# Shaping a nanobody against a Bacillaceae SCP2 domain-containing protein

A helical tyrosine, met by side chains from all three of the nanobody's binding loops, marks this site on an SCP2 domain-containing protein from Bacillaceae. Every structure and every effect on binding described here comes from computation rather than the laboratory.

Target: MEIKEWVGQAKNLFIKKEYLQIILPIEEKIVEFNGINEKLFVRFSKKAPFIEVIDRSIPQLRVNFTKDGWESLYSGSQRLSLLLKLKDASFDGNYRLLLLIETIFQYTSVESDKKLLENC

Starting nanobody: EVQLVESGGGVVQPGGSLRLSCAASGSTFGRIMMAWYRQAPGKQRELVALIFSAGLAASADSVKGRFTISRVNAKDTVYLQMNSLRPEDTALYYCYMLRKLRGTEYDYWGQGTLVTVSS

Structure prediction before any mutation:
Amino acid sequence: MEIKEWVGQAKNLFIKKEYLQIILPIEEKIVEFNGINEKLFVRFSKKAPFIEVIDRSIPQLRVNFTKDGWESLYSGSQRLSLLLKLKDASFDGNYRLLLLIETIFQYTSVESDKKLLENC
Amino acid sequence: EVQLVESGGGVVQPGGSLRLSCAASGSTFGRIMMAWYRQAPGKQRELVALIFSAGLAASADSVKGRFTISRVNAKDTVYLQMNSLRPEDTALYYCYMLRKLRGTEYDYWGQGTLVTVSS
Repeated sequence: MEIKEWVGQAKNLFIKKEYLQIILPIEEKIVEFNGINEKLFVRFSKKAPFIEVIDRSIPQLRVNFTKDGWESLYSGSQRLSLLLKLKDASFDGNYRLLLLIETIFQYTSVESDKKLLENC
Repeated sequence: EVQLVESGGGVVQPGGSLRLSCAASGSTFGRIMMAWYRQAPGKQRELVALIFSAGLAASADSVKGRFTISRVNAKDTVYLQMNSLRPEDTALYYCYMLRKLRGTEYDYWGQGTLVTVSS
């Protein structure tokens, strides 16, 4: 269970589904992910390669996960919005980027869509 | 079964405005995105705007700043506010819904509503 693996899935999503590129930021934005054995900085942009892990940089959004929070989000058993409400995740920064992250998880989820919908 | 019904199309002068509506009926399970597409005569269908169930919305570059997709008070209806209309916006506008159930995508299309922008 690694954030790097999810980043790879997210990158492939935007390559396969070109229409989704419309939701990526025009100016590059950086998200800091914390809580899965390491800290990662990920760049998001409409310009290829769309999504990539980069060296430490100034982020516009920081997102923090408990171990259980990350596992449930990655598996698709819980939504990011619910994890935030339950304090199994937290964030600081740009809310539109937070929505982008949640939207990507909706697409990459491998768990039952029924569980995901129940948390709406 | 999901049904999409568009309304609000019509004839308008350049620079005018229209608001399209799309009412969705049927199951909300797996609904992750709704969108507006358009198709002008002799052209391929193109994405105009989309909105996700989480609330993230965006418009295509060709209409950015002029067209806005929204959802107001109910998740069963989406709108497309079209401002500063141009003759090239003349097209049949389709409502679209994407459902994703257990990794499988299901597409739903409305019948379309015609928008004509002419002097």

That tyrosine is target Y107. Numbering is sequential along each chain, not by an antibody scheme. Mutations are always in the nanobody, and each variant is built on the incumbent, the best design so far.

## 1. G30T + L98R + R102M

G30 in CDR1 grazes target L117. In CDR3, L98 rests on target Y107 and the R102 backbone hydrogen-bonds to target D113. The variant is predicted to hurt binding. T30 makes no lasting contact, M102 meets target L117, and binder K100 loses its bond to the Y107 backbone. R98 hydrogen-bonds to target Y19 but lies near the like-charged target K17, a possible cost.

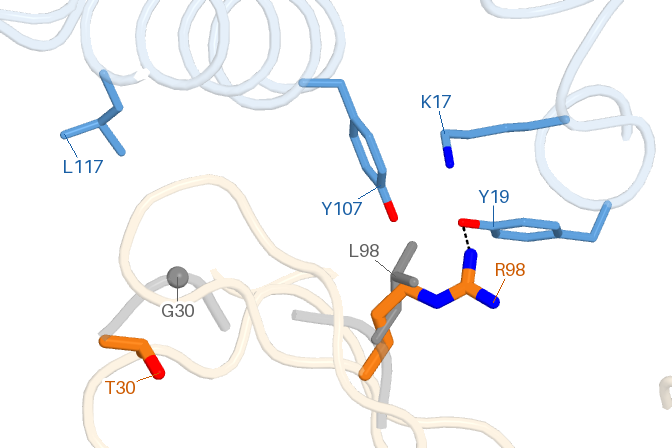
L98R and G30T near target K17, Y19, Y107 and L117, with old side chains gray, new ones orange and target residues blue. These views use one predicted model apiece and draw its polar contacts as dashes; only those that persist from model to model count as bonds in the text.

## 2. S53G + R102S

S53 in CDR2 hydrogen-bonds to target Q106, and the R102 backbone to target D113. The modelled result is likely a wash. G53 only brushes target R79 and Q106, and S102 brushes E111, suggesting that neither original bond is essential.

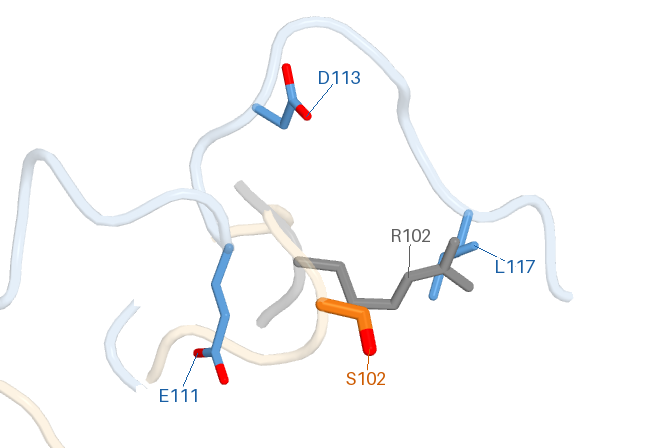
R102S near target E111, D113 and L117.

## 3. F29S + L98V

F29 in CDR1 lies against target L117, and L98 against Y107. This variant likely beats the incumbent on predicted binding, and replaces it. S29 leaves the interface, V98 skims target Y19, and binder K100 gains a hydrogen bond to the target S109 backbone. Less bulk may let CDR3 settle differently, though neither mutation is isolated.

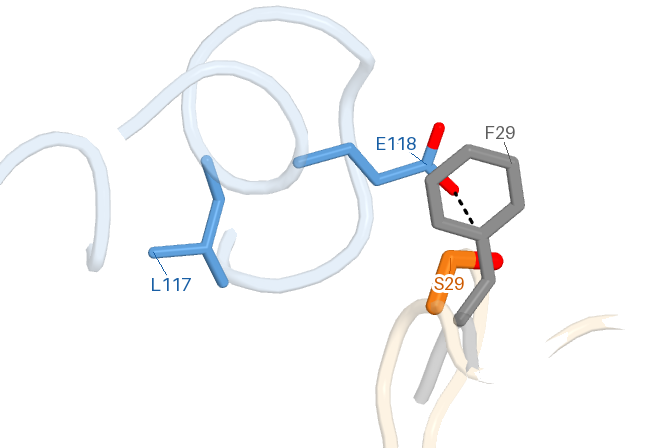
F29S near target L117 and E118.

## 4. I32N + A57I

I32 in CDR1 covers target Q106 and Y107, while the backbone of A57 in CDR2 bonds to target R96. Predicted binding suffers badly. I57 keeps that bond and binder L56 gains target T103, but N32 loses touch. Removing nonpolar cover from the tyrosine is a plausible cause.

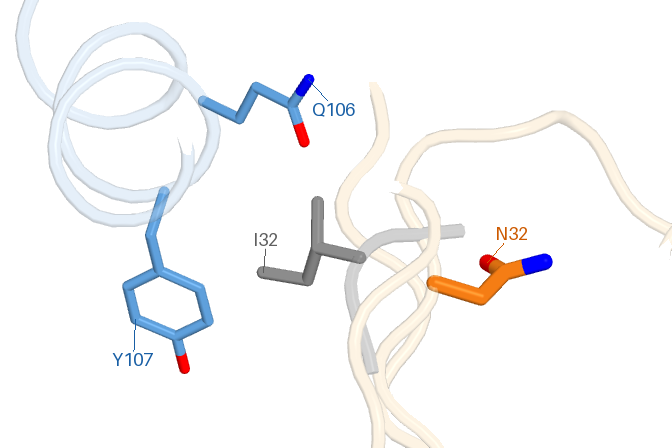
I32N near target Q106 and Y107.

## 5. A54N

A54 in CDR2 sits against target E102. The mutation is a predicted improvement and is carried forward. N54 nestles against target L99 and hydrogen-bonds to its backbone, as well as to E102 and T103. A compact amide can both donate and accept hydrogen bonds, which probably suits this polar stretch of helix.

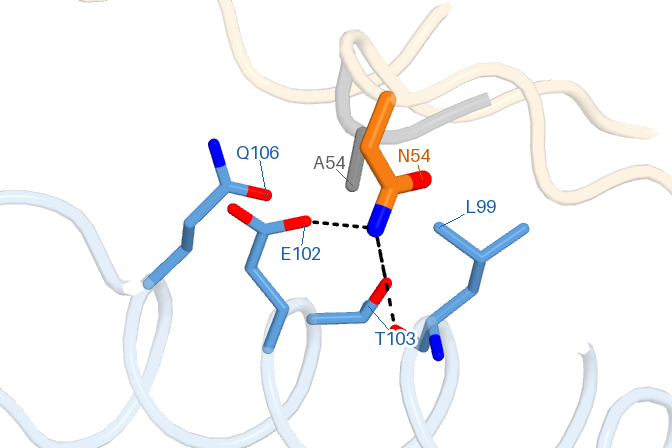
A54N among target L99, E102, T103 and Q106.

## 6. N54Y

N54 bonds to target L99, E102 and T103. Against the incumbent, tyrosine loses heavily on predicted binding. Y54 lies across target R79, E102 and Q106 without those bonds, and binder E105 loses contact with Y107. The ring appears too large for the asparagine's niche.

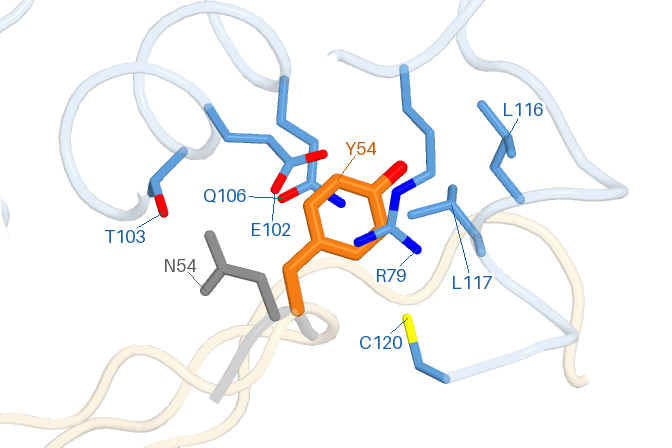
N54Y near target R79, E102, T103 and Q106.

## 7. S29F + I32L + F52A

S29 has no regular partner, I32 touches target Y107, and F52 in CDR2 spans target L20, I23, T103 and Y107. The combination is predicted to help binding and becomes the incumbent. F29 regains target L117, L32 covers Q106 and Y107, and A52 retains only T103. Binder L50 gains target Y19, while binder E105 loses Y107. Removing the ring may let its neighbors fit better, but credit belongs to the set.

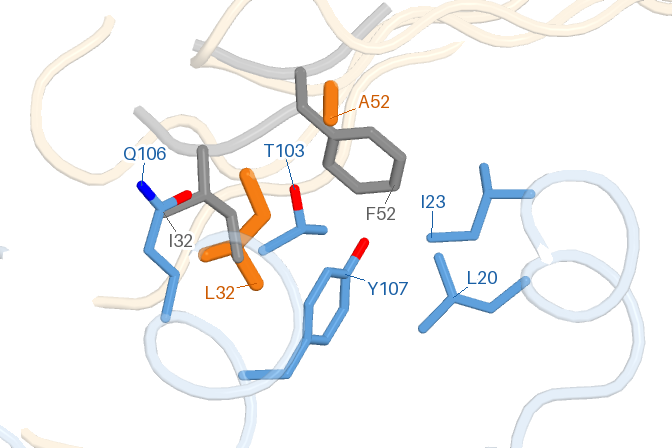
F52A and I32L near target L20, I23, T103, Q106 and Y107.

## 8. N54K

N54 still links target L99, E102 and T103. Lysine is an expected setback for binding. K54 contacts target Q106 and forms a salt bridge with E102, but approaches the positive R79. The bridge apparently cannot offset that repulsion and the lost hydrogen bonds.

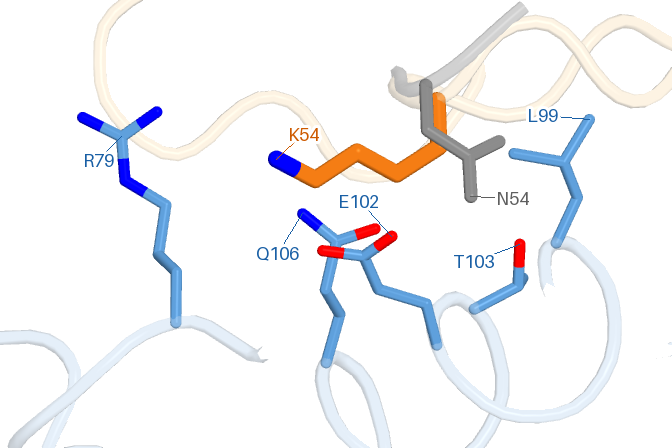
N54K among target R79, L99, E102, T103 and Q106.

## 9. M33N + S53T + G103Y

M33 in CDR1 leans on target Y19, S53 bonds to Q106, and G103 in CDR3 grazes D113. Predicted binding falls far below the incumbent's. N33 turns to hydrogen-bond with target Y107, T53 keeps the Q106 bond, Y103 meets target V110, and binder E105 presses against K17. Losing methionine's nonpolar contact may matter, although the mutations cannot be separated.

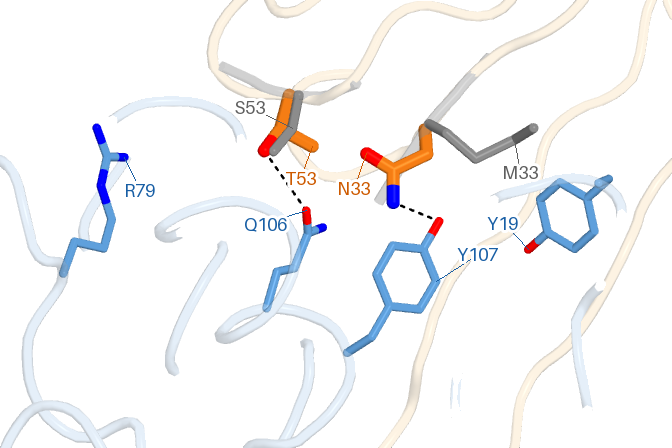
M33N and S53T near target Y19, R79, Q106 and Y107.

## 10. A57Y

A57 engages target R96 through its backbone. The mutation seems neutral in the prediction. Y57 keeps the bond and its ring adds no contact. This tolerance points toward I32N as the problem in variant 4, though isoleucine at 57 is not tested alone.

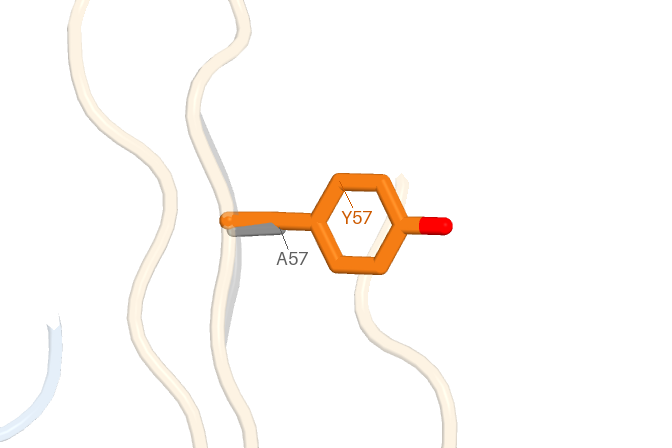
A57Y, with no target residue close enough to draw.

## 11. L32I + N54A

L32 covers target Q106 and Y107, and N54 bonds to L99, E102 and T103. The pair is a predicted step backward. I32 keeps the same partners, whereas A54 merely touches E102. The lost hydrogen bonds are the likely cause, mirroring variant 5.

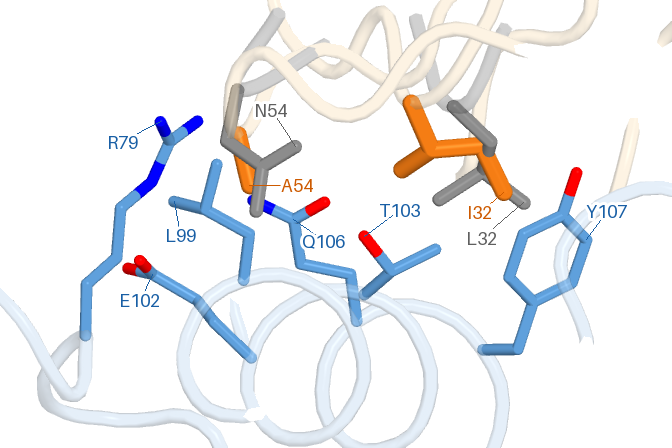
N54A and L32I near target L99, E102, T103, Q106 and Y107.

## 12. F29N + L32W + E105F

F29 touches target L117, L32 covers Q106 and Y107, and E105 in CDR3 forms a salt bridge with K17. The incumbent likely wins on predicted binding. N29 disengages, W32 only skims Y107, and F105 lies against K17 and Y107 with no charge to pair. Binder M33 trades target Y19 for L20 and a backbone bond to Y107, S53 loses its Q106 bond, and binder R31 nears the like-charged target R79. Tryptophan's bulk may displace CDR1.

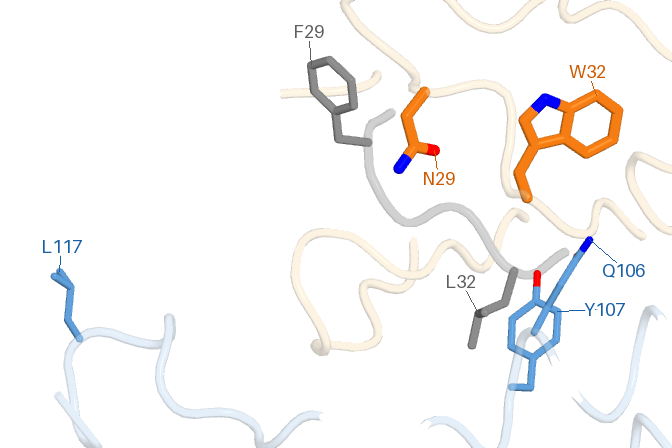
F29N and L32W near target Q106, Y107 and L117.

## 13. T28V

T28 in CDR1 has no consistent target partner. Predicted binding seems unchanged. V28 has none either, so exchanging a hydroxyl for a methyl here probably goes unnoticed by the target.

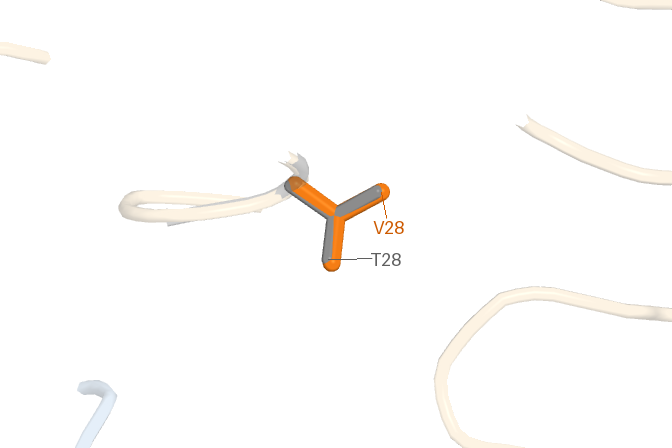
T28V, with no target residue close enough to draw.

## 14. L101K + G103R + E105D

In CDR3, the L101 backbone bonds to target D113, G103 grazes the same residue, and E105 pairs with K17. The modelled outcome is about even. K101 only brushes D113, R103 meets target V110, and D105 preserves the salt bridge. Either acid appears able to serve K17.

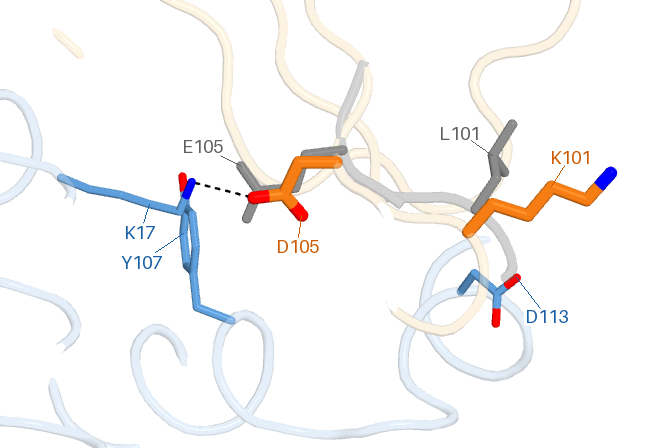
E105D and L101K near target K17, Y107 and D113.

## 15. L32M + A58E + K100L

L32 covers target Q106 and Y107, and A58 in CDR2 touches I22 and I23. K100 contacts target D113 and bonds to the Y107 and S109 backbones. The variant likely trails the incumbent in predicted binding. M32 just reaches Q106, E58 keeps I22 but exchanges I23 for a salt bridge with R96, and binder L100 rests on Y107. Binder M33 adds target L20 and Y107, and E105 closes on K17. Leucine cannot replace lysine's side-chain hydrogen bonds, one of several possible costs.

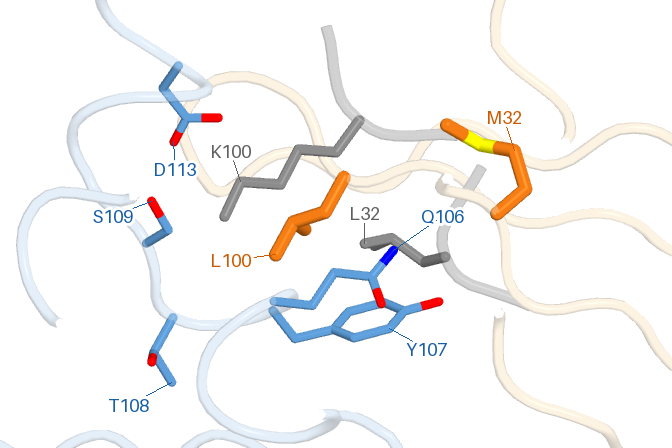
K100L and L32M near target Q106, Y107, S109 and D113.

## 16. L32N + L101H + G103N

L32 lies over target Q106 and Y107, while L101 bonds to D113 and G103 grazes it. The set is predicted to weaken binding. N32 and H101 lose contact, and N103 skims target S109 and V110. Binder M33 moves from target Y19 to L20 and Y107, and R31 approaches target R79. As in variant 4, a polar residue at 32 is a reasonable suspect.

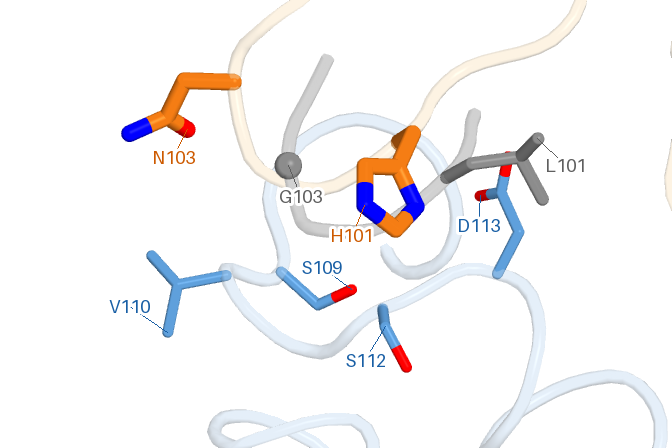
G103N and L101H near target S109, V110, S112 and D113.

## 17. T28S + L32I + L101I

T28 is free of the target, L32 covers Q106 and Y107, and L101 bonds to D113. The prediction is likely a wash. S28 stays free, I32 keeps both partners, and I101 loses the bond. Isoleucine thus seems acceptable at 32, and the bond from 101 dispensable.

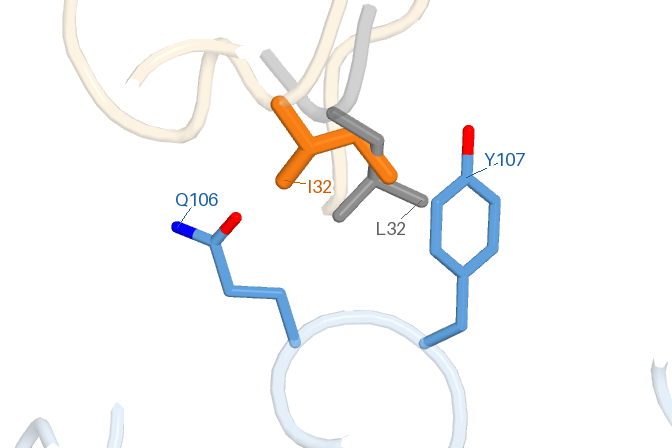
L32I near target Q106 and Y107.

## 18. N54T + R99K

N54 bonds to target L99, E102 and T103, while binder R99 in CDR3 has no stable partner. The variant likely ties on predicted binding, and the incumbent stays. K99 remains unengaged, and T54 touches target E102 and hydrogen-bonds to T103. Another small polar residue apparently can stand in for asparagine.

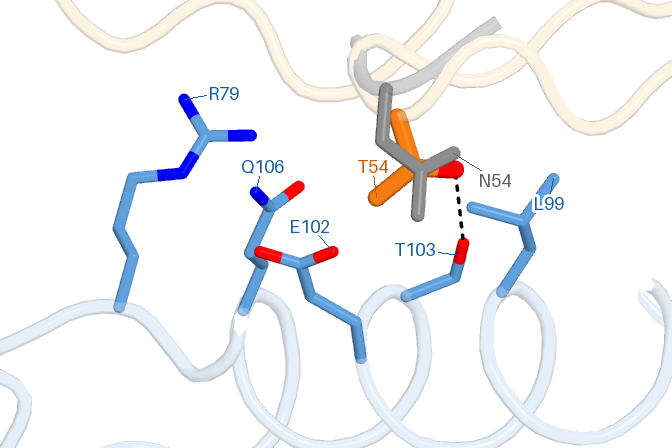
N54T among target R79, L99, E102, T103 and Q106.

## What this target wants

The best design is variant 7, which carries I32L + F52A + A54N + L98V relative to the start. Its modelled interface is confident, and its predicted binding is far better than the starting nanobody's.

Final nanobody: EVQLVESGGGVVQPGGSLRLSCAASGSTFGRLMMAWYRQAPGKQRELVALIASNGLAASADSVKGRFTISRVNAKDTVYLQMNSLRPEDTALYYCYMVRKLRGTEYDYWGQGTLVTVSS

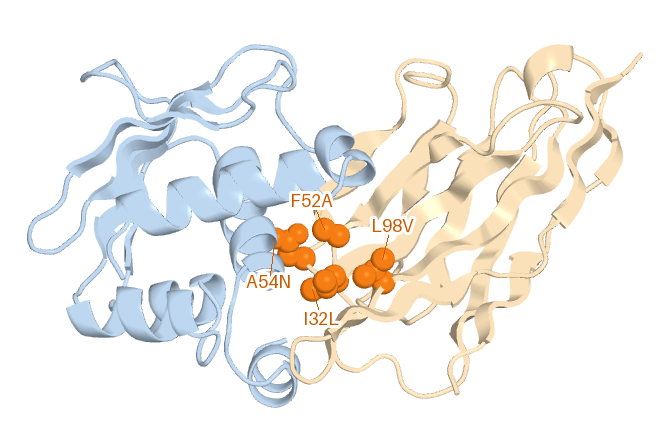
The final complex, with the target pale blue, the nanobody pale orange and side chains that differ from the start as orange spheres.

The predictions most clearly favor a small hydrogen-bonding residue at binder position 54, asparagine or probably threonine, facing target E102 and T103. Alanine and lysine do worse there, and tyrosine much worse. They also favor leucine or isoleucine at 32, over target Q106 and Y107. Asparagine, methionine and tryptophan at 32 appear only in losing variants, always alongside other mutations.

Nonpolar binder residues M33, L47, L50, L56 and A58 cover the target surface around Y19, I22, I23, L99 and L100, and F29 reaches L117. Most are never varied alone, and the small residues at 52 and 98 are supported only in combination. In CDR3, the models keep K100 against the target backbone and an acid at 105 beside K17, whereas binder positions 28, 57, 99 and 101 seem permissive. Overall, the predictions favor avoiding bulk at 32 and 54, polar replacements over the target tyrosines, and new positive charge near target K17 or R79.